User: The target is a bacterial endonuclease: MEFSRDDLNEAKRQIDSTLHKLRETIKTFESKENQGRYKSQITLARRRVKAFEIANYLIENELKS

The starting antibody Fv, numbered sequentially along each chain, is: VH: EVKLVESGGGLVQPGGSLRLACATSGFDFGDYFMSWVRQPPGKALEWLGFIANQYMEGTTEYSASVKGRFTISRDNSQSSLYLQMNTLRAEDSATYYCARHRLGGHLIIEYWGQGTLVTVSA VL: DIVMTQSPSSLAVSAGEKVTMNCKSSQSLLNSSTGKNYLAWYQQKPGQSPKLLIYWASTRESGVPDRFTGSGSGTDFALTISSVQAEDLAVYYCKQDYDGQTFGGGTKLEIK

Computed backbone of the complex, before any changes:
Amino acid sequence: MEFSRDDLNEAKRQIDSTLHKLRETIKTFESKENQGRYKSQITLARRRVKAFEIANYLIENELKS
Amino acid sequence: EVKLVESGGGLVQPGGSLRLACATSGFDFGDYFMSWVRQPPGKALEWLGFIANQYMEGTTEYSASVKGRFTISRDNSQSSLYLQMNTLRAEDSATYYCARHRLGGHLIIEYWGQGTLVTVSA
Amino acid sequence: DIVMTQSPSSLAVSAGEKVTMNCKSSQSLLNSSTGKNYLAWYQQKPGQSPKLLIYWASTRESGVPDRFTGSGSGTDFALTISSVQAEDLAVYYCKQDYDGQTFGGGTKLEIK
């Protein structure tokens, strides 16, 4: 194992915090009528959410061992 | 404690320019949407525009009344918000407020600065 | 652009009286996906910056006394103060953030 449990727990805490902020930011723009102006930023934010969800899943699996 | 402190107000001639700053502390500035709101003496509040957080790459939106004349910017490393005001007119005379939006409350404004007074007169 | 109209522009009441002030939007502020009306009420006491009272039409901000009640949906909204206190002397603004952001013209509350 290249990373300590403390490292993994801290990484997850930071990712969870960032995920919360990303999701709330996306919600702010999704409610606006005609989202074309912000479409590219919202798309990027959603891709980042997915990437962090994958990372959390892998970190959680490592912590279970 | 969240603090928002506006500065840079003063007297300016019509057609002139002025730059306002809002120094912030007590929160992770880059995570929040910020707005400028003004209030002419004895009159209603008027939203001028916002600048998004770092996750939306600081994209801006302006009211029709100031679009093209005012520019909102931020420096996340200095926890500071700015309003560049160009081509000033008498109707731009007001107290200017820095405002922080709540993350997760849509665009609710939860914190306001004390305001800085701008007077545009010949 | 969404126009916000507040009424009355001013009123004066005695302490202890109930007051209701109104806010009307030119378009519905109800987001069907969230079930929320994107309407907030702000209080501005003389010489002070505005303060959030009510958001999502009817949700009271933390620390706001129970005598303040927000109501309404869609295009018609109201702020009610059930028993006005001397410290409630202020101008009250509604604000929409459904599309852009727009304040109403304000309702000035005076205490006789």
């Amino acid at each position: 194992m290249e990373f300590s449990r403390d490292d993994l727990n801290e990484a997850k805490r930071q990712i969870d915090s960032t995920l919360h902020k990303l999701r709330e930011t996306i919600k702010t723009f999704e409610s606006k009528e005609n989202q074309g102006r912000y479409k590219s930023q919202i798309t990027l934010a959603r891709r980042r959410v997915k990437a962090f969800e994958i990372a959390n899943y892998l970190i959680e699996n490592e912590l279970k061992s | 404690e969240v603090k928002l402190v506006e500065s840079g107000g003063g007297l300016v001639q019509p057609g002139g320019s002025l730059r306002l700053a809002c120094a912030t502390s007590g929160f992770d500035f880059g995570d929040y949407f910020m707005s400028w709101v003004r209030q002419p003496p004895g009159k209603a509040l008027e939203w001028l525009g916002f600048i998004a957080n770092q996750y939306m790459e600081g994209t801006t939106e302006y009211s029709a009344s100031v679009k093209g004349r005012f520019t909102i910017s931020r420096d996340n490393s200095q926890s500071s918000l700015y309003l560049q005001m160009n081509t000033l007119r008498a109707e731009d005379s007001a107290t200017y407020y820095c405002a922080r939006h709540r993350l997760g409350g849509h665009l609710i404004i939860e914190y306001w600065g004390q305001g800085t007074l701008v007077t545009v007169s010949a | 652009d969404i126009v916000m109209t507040q009424s009355p522009s001013s009123l004066a009441v005695s302490a202890g009286e109930k007051v209701t002030m109104n806010c009307k939007s030119s378009q519905s502020l109800l987001n069907s996906s969230t079930g929320k009306n994107y309407l907030a009420w702000y209080q501005q006491k003389p010489g002070q910056s505005p303060k959030l009272l009510i958001y999502w039409a009817s949700t009271r901000e933390s620390g706001v006394p129970d005598r303040f009640t927000g109501s309404g949906s869609g295009t018609d909204f109201a702020l009610t103060i059930s028993s006005v206190q001397a410290e409630d002397l202020a101008v009250y603004y509604c604000k929409q953030d459904y599309d852009g952001q727009t304040f109403g013209g304000g309702t000035k509350l005076e205490i006789k």

Reply: All structures and binding outcomes here are computed predictions, not measurements.

User: Predict the consequence of heavy Met56Phe/light Asn31Asp/light Ser33Tyr for engagement. The methionine rests on the target's Thr25, Phe29 and Gln41, the asparagine grazes its Ser31, and the serine has no steady partner.

Reply: Probably little change, so the starting design remains the parent. Heavy Phe56 adds target Ile42, while light Asp31 and Tyr33 meet target Ser31 and Asn34. Packing lost at target Thr28 and Arg37 may offset these gains.

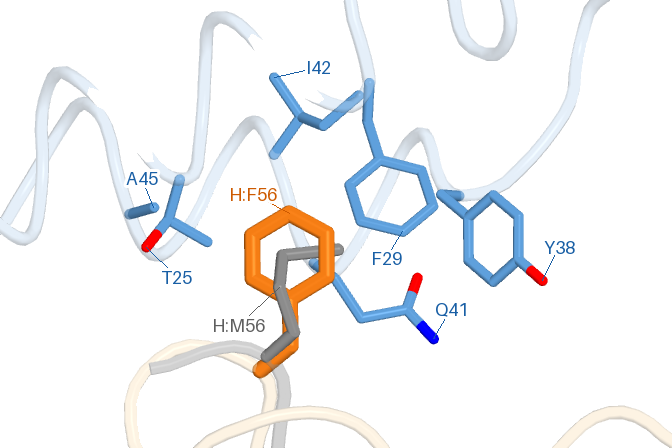
Heavy Met56Phe (old side chain gray, new orange) near target Thr25, Phe29, Gln41 and Ile42 (blue). Here and below, any dashes link polar atoms that lie close in one sampled model; only those that persist from model to model count as bonds in the text.

User: Does heavy Asp31Ser/Phe50Glu/Gly104Ile tend to improve or spoil binding? The aspartate pairs with target Lys21, the phenylalanine covers target Phe29, and the glycine brushes target Glu24.

Reply: It is predicted to spoil it badly. Heavy Ser31 hydrogen-bonds to target Lys21, whose salt bridge passes to heavy Asp28, and heavy Ile104 meets target Glu24. Heavy Glu50 loses target Phe29, and replacing aromatic packing with a charge is plausibly costly.

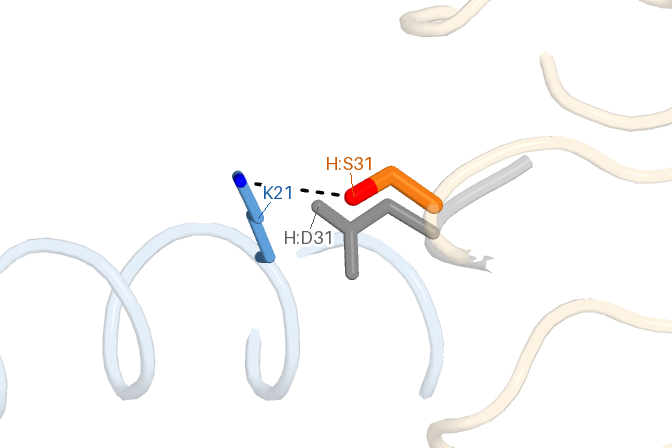
Heavy Asp31Ser beside target Lys21.

User: Does heavy Met56Phe/light Asn31Asp/light Asp99Ser improve binding, or is it a liability? The first two positions start as before, and the aspartate has no steady contact.

Reply: It improves predicted binding and becomes the parent. Heavy Phe56 again reaches target Ile42, light Asp31 hydrogen-bonds to the target's Lys32 backbone, and light Ser99 to target Glu33. Removing a negative charge near that glutamate may help, though this candidate also differs from the first at light 33.

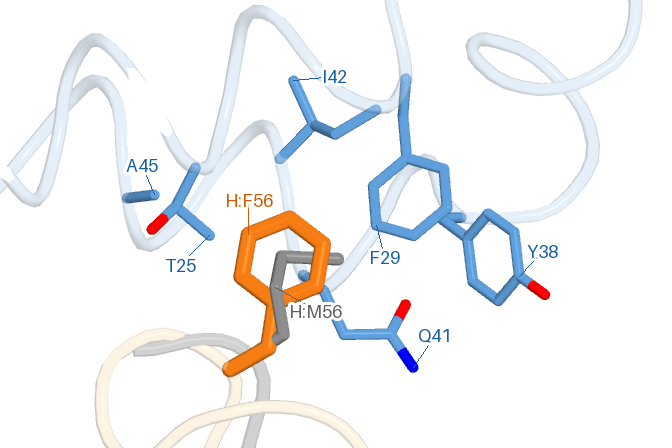
Heavy Met56Phe among target Thr25, Phe29, Gln41 and Ile42.

User: Predict the effect of heavy Leu103Asp with light Ser33Lys/Tyr38Phe/Tyr98Leu. On the target, the leucine touches Glu24, the serine skims residues 30 to 32, and the tyrosines meet Ser31 and Glu33.

Reply: Probably weaker engagement. The pose shifts, light Phe38 and Leu98 settle against target Lys32, and heavy Asp31 loses its salt bridge. Placing heavy Asp103 near the acidic target Glu24 may contribute.

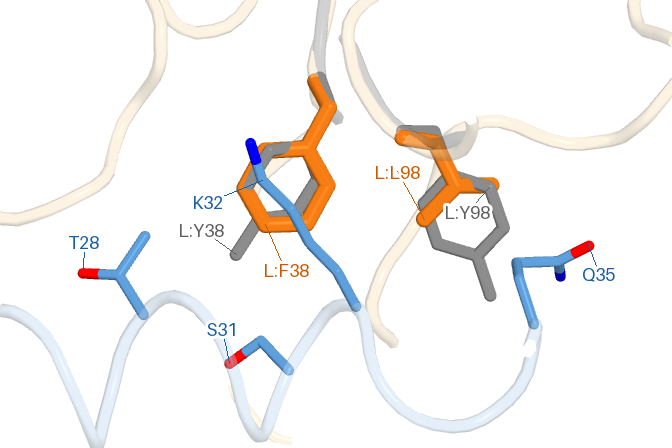
Light Tyr38Phe/Tyr98Leu near target Thr28, Ser31 and Lys32, with the old binder superimposed on the new pose.

User: Does heavy Phe56Lys/Thr59Phe/His106Trp with light Tyr38Trp improve or spoil binding? In order, the old residues cover the target's Phe29 patch, graze its Gln41, bond to its Thr28 backbone and touch its Ser31.

Reply: It is expected to spoil it severely, and no reliable pose emerges. A charge on a hydrophobic patch and three bulkier side chains are all suspects.

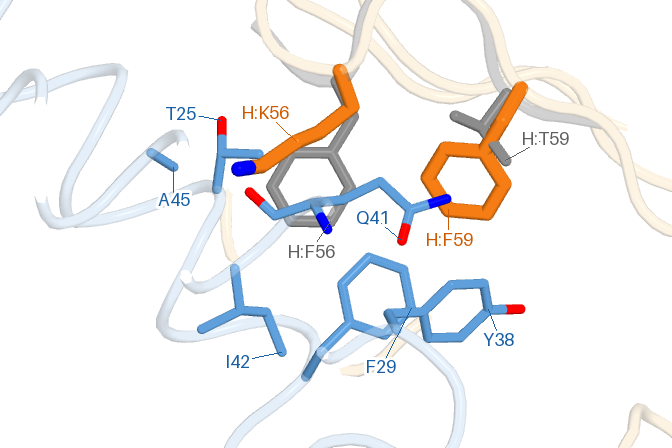
Heavy Phe56Lys/Thr59Phe, overlaid on the parent's pose, near target Phe29, Tyr38 and Gln41.

User: Is heavy Asp31Met/Tyr55Met/Phe56Tyr/Leu107Ile an improvement or a liability? On the target, the aspartate pairs with Lys21, the tyrosine lies across Lys21, Leu22 and Thr25, the phenylalanine covers the Phe29 patch, and the leucine meets Thr28.

Reply: It's a large predicted liability. There is no trustworthy pose to explain why, but methionine cannot supply the salt bridge or the flat ring it replaces.

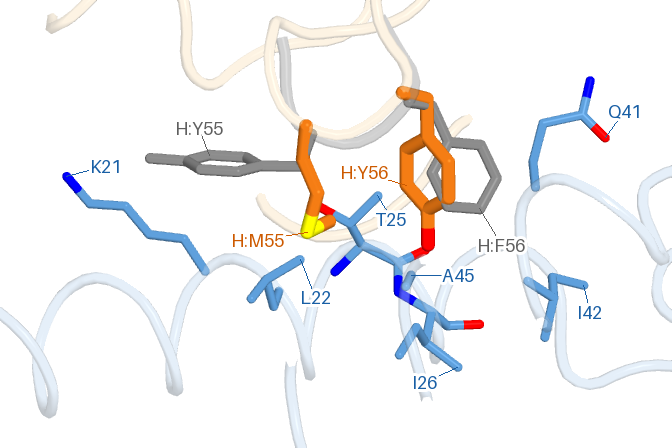
Heavy Tyr55Met/Phe56Tyr, overlaid on the parent's pose, near target Lys21, Leu22, Thr25 and Ile42.

User: Predict the consequence of heavy Phe56Asn/Glu57Arg/Gly104Ser with light Thr34Ile. Their present target contacts are the Phe29 patch, a salt bridge to Arg48, a backbone hydrogen bond to Thr28 and packing against Glu30.

Reply: Probably much weaker engagement, with no dependable pose. Asparagine may be too small and polar for the patch, and heavy Arg57 could repel target Arg48.

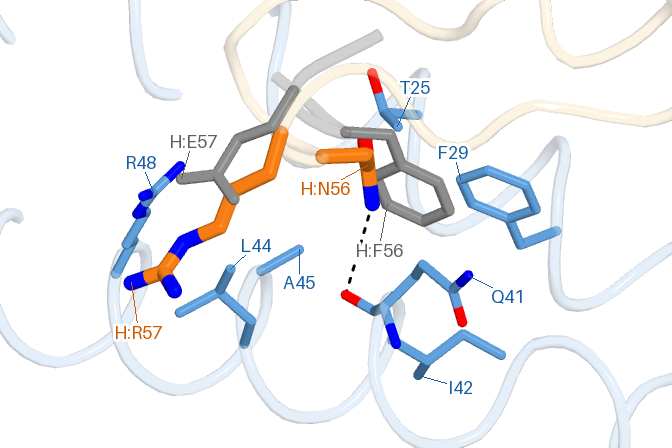
Heavy Phe56Asn/Glu57Arg near target Phe29, Ile42 and Arg48.

User: Does heavy Phe56Ile/Glu57Leu/His106Gly tend to help or spoil binding? These positions engage the target's Phe29 patch, Arg48 and Thr28 backbone.

Reply: It seems to do neither in the prediction, so the parent stays. Heavy Ile56 keeps the patch apart from target Ile42. The salt bridge and histidine hydrogen bond disappear, perhaps balanced by new light-chain bonds to target Lys32 and Asn34.

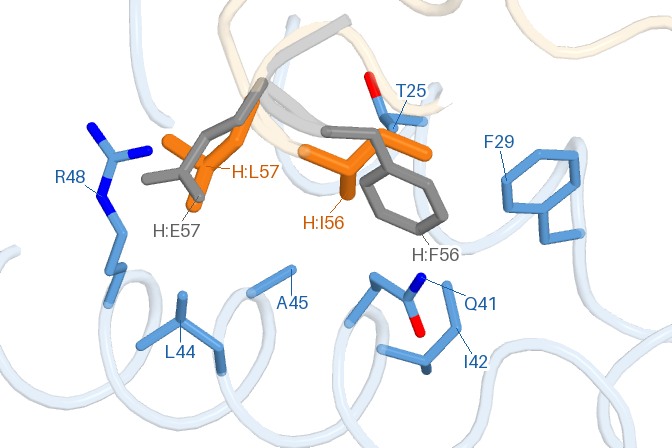
Heavy Phe56Ile/Glu57Leu near target Phe29, Leu44 and Arg48.

User: Does heavy Phe33Val/Glu57Asp/His106Asn with light Ser33Tyr improve binding, or is it a liability? On the target, the phenylalanine touches Thr25 and Phe29, the glutamate Arg48 and the histidine Thr28, while the serine skims residues 30 to 32.

Reply: It improves modelled binding and becomes the parent. Heavy Val33 keeps target Phe29, while heavy Asp57 and Asn106 make only glancing contact. Light Tyr33 and Asp31 now engage target Asn34, and the light Asp97 backbone bonds to target Lys32. The gain may lie in this light-chain network, although light Tyr33 brought no clear benefit in the first candidate's combination.

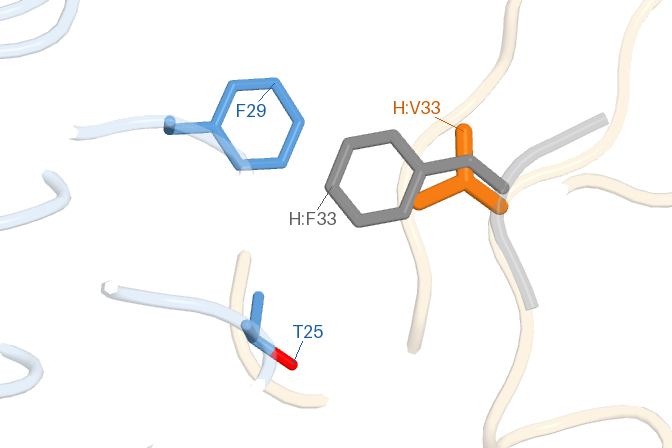
Heavy Phe33Val beside target Thr25 and Phe29.

User: Predict the effect of heavy Tyr55Asp/Gly104Arg with light Asp97Glu. The tyrosine rests on target Lys21 and Leu22, and the other two bond through their backbones to target Thr28 and Lys32.

Reply: Probably far weaker engagement. No pose is reliable, so lost ring packing and crowding by arginine are only possible explanations.

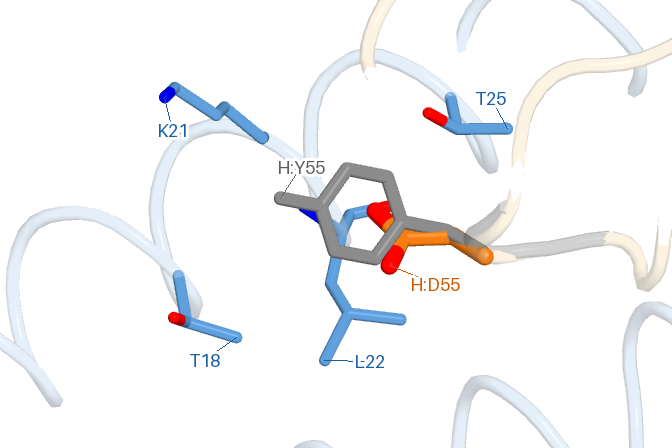
Heavy Tyr55Asp, overlaid on the parent's pose, near target Thr18, Lys21, Leu22 and Thr25.

User: Does heavy Leu107Phe with light Asp31Glu/Ser99Arg improve or spoil binding? On the target, the leucine touches Thr28, the aspartate holds Ser31 and Asn34, and the serine brushes Gln35 and Arg37.

Reply: It is predicted to spoil it. Heavy Phe107 adds target Phe29 and Lys32, light Glu31 keeps target Asn34, and light Arg99 meets target Gln35. However, light-chain packing against target Glu30, Ser31 and Asn34 is lost, which may outweigh the additions.

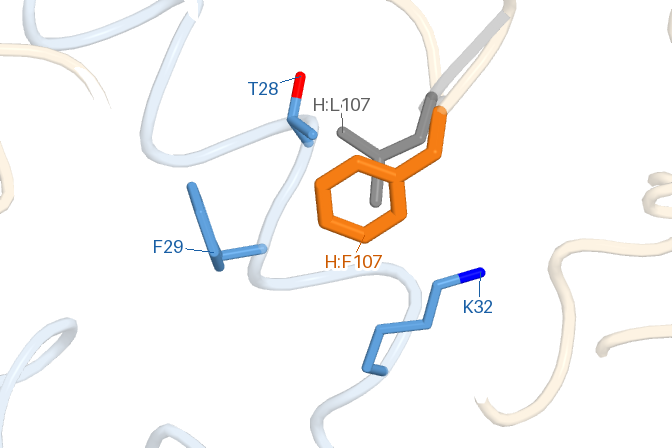
Heavy Leu107Phe near target Thr28, Phe29 and Lys32.

User: Is heavy Asp57Glu with light Thr34Pro/Tyr98Asn an improvement or a liability? On the target, the aspartate grazes Leu44 and Arg48, the threonine meets Glu30, and the tyrosine lies against Ser31 and Gln35, with backbone bonds to Lys32 and Gln35.

Reply: It's a predicted liability. Heavy Glu57 restores the salt bridge to target Arg48, but light Pro34 and Asn98 hardly reach the target. The bridge apparently cannot make up for the loosened light loops.

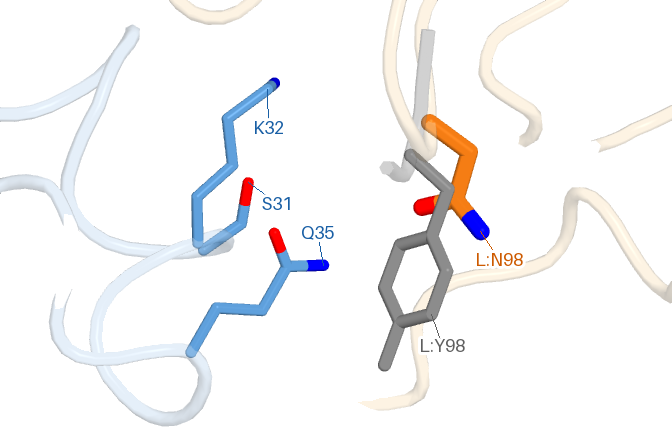
Light Tyr98Asn near target Ser31, Lys32 and Gln35.

User: Predict the consequence of heavy Phe50Met/Gly104Ile/Asn106Asp with light Thr34Pro. On the target, the phenylalanine touches Phe29, the glycine bonds to Thr28, the asparagine skims it, and the threonine meets Glu30.

Reply: Probably weaker engagement. Heavy Met50 retains target Phe29, and backbone bonding to target Thr28 moves to heavy Gly105 and Asp106. The cost may come from light Pro34 and Asp31 losing their contacts, and heavy Glu61 its salt bridge to target Arg37.

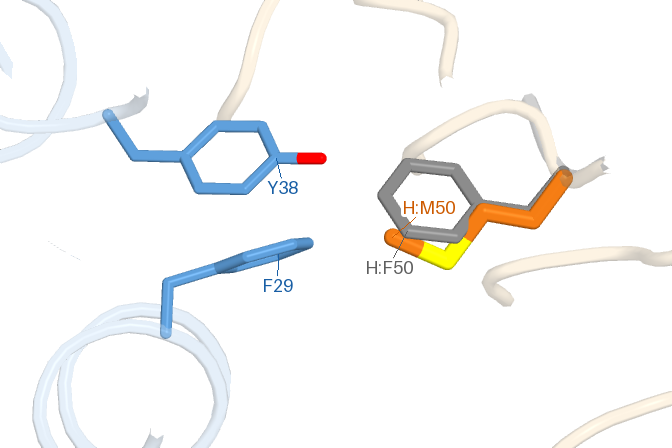
Heavy Phe50Met beside target Phe29 and Tyr38.

User: Does heavy Phe50Glu/Leu103Val with light Tyr38Leu tend to improve or spoil binding? These residues touch target Phe29, Glu24 and Ser31, respectively.

Reply: It is expected to spoil it. Heavy Val103 keeps target Glu24 and adds Lys21, but light Leu38 only grazes its partner. Heavy Glu50 exchanges packing against target Phe29 for a hydrogen bond to target Tyr38, probably a poor trade.

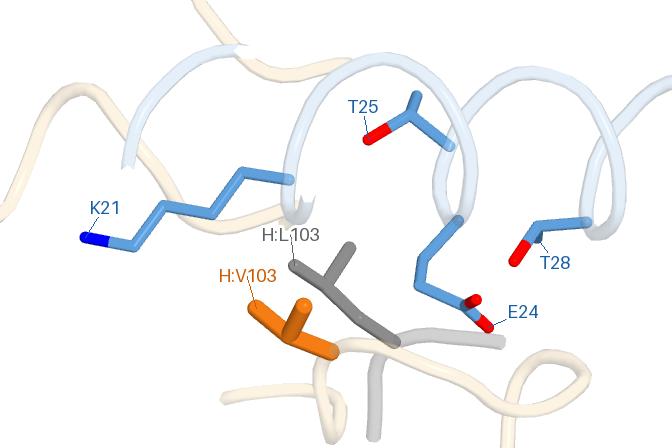
Heavy Leu103Val near target Lys21 and Glu24.

User: Does heavy Gly104Leu/Asn106Lys with light Tyr33Pro/Thr34Leu improve binding, or is it a liability? The heavy pair sits at target Thr28, and the light pair against target Asn34 and Glu30.

Reply: It's a major predicted liability. Heavy Leu104 meets target Glu24 and heavy Lys106 bonds to target Ser31, but the glycine's backbone bond is gone and both light positions disengage. Those losses probably dominate.

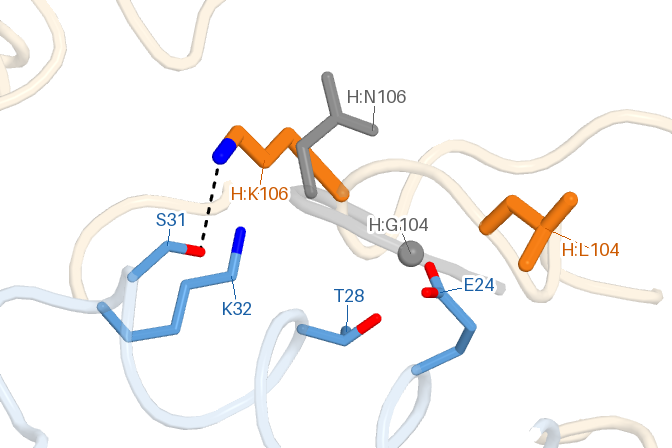
Heavy Gly104Leu/Asn106Lys near target Glu24, Thr28 and Ser31.

User: Which design comes out best, and what does this target want from a binder?

Reply: The best predicted binder carries heavy Phe33Val/Met56Phe/Glu57Asp/His106Asn and light Asn31Asp/Ser33Tyr/Asp99Ser. It improves on the start, and its interface is modelled with moderate confidence.

Its sequence is: VH: EVKLVESGGGLVQPGGSLRLACATSGFDFGDYVMSWVRQPPGKALEWLGFIANQYFDGTTEYSASVKGRFTISRDNSQSSLYLQMNTLRAEDSATYYCARHRLGGNLIIEYWGQGTLVTVSA VL: DIVMTQSPSSLAVSAGEKVTMNCKSSQSLLDSYTGKNYLAWYQQKPGQSPKLLIYWASTRESGVPDRFTGSGSGTDFALTISSVQAEDLAVYYCKQDYSGQTFGGGTKLEIK

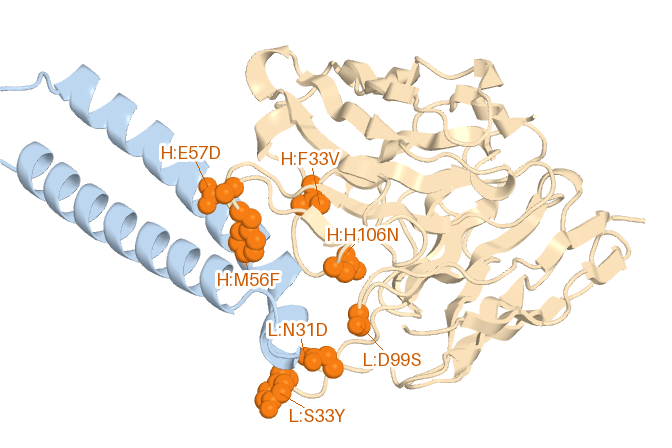
The final complex, with the target pale blue, the binder pale orange and side chains changed from the start as orange spheres.

Because substitutions come in groups, preferences at single positions are inferences. The predictions favor hydrophobic cover for target Phe29 from heavy 33, 50 and 56. Valine suffices at heavy 33, and phenylalanine is preferred at heavy 50. Heavy 56 accepts phenylalanine, methionine or isoleucine, whereas candidates with lysine, asparagine or tyrosine there fare much worse.

Along the same helix, they favor acidic heavy Asp31 and aromatic heavy Tyr55 at target Lys21, polar heavy Asn53 at target Thr25, and leucines at heavy 103 and 107 against target Glu24 and Thr28. Heavy Glu61 supplies a charge partner for target Arg37. Heavy 104 is best left as glycine, since every candidate replacing it falls back, while heavy 57 and 106 can give up their polar contacts.

On the light chain, the predictions favor Asp31, Tyr33, Thr34, Tyr38 and Tyr98, which combine packing with hydrogen bonds along target residues 30 to 35. They argue against prolines at light 33 or 34, charges facing target Phe29, and new contacts gained at the expense of this light-chain network.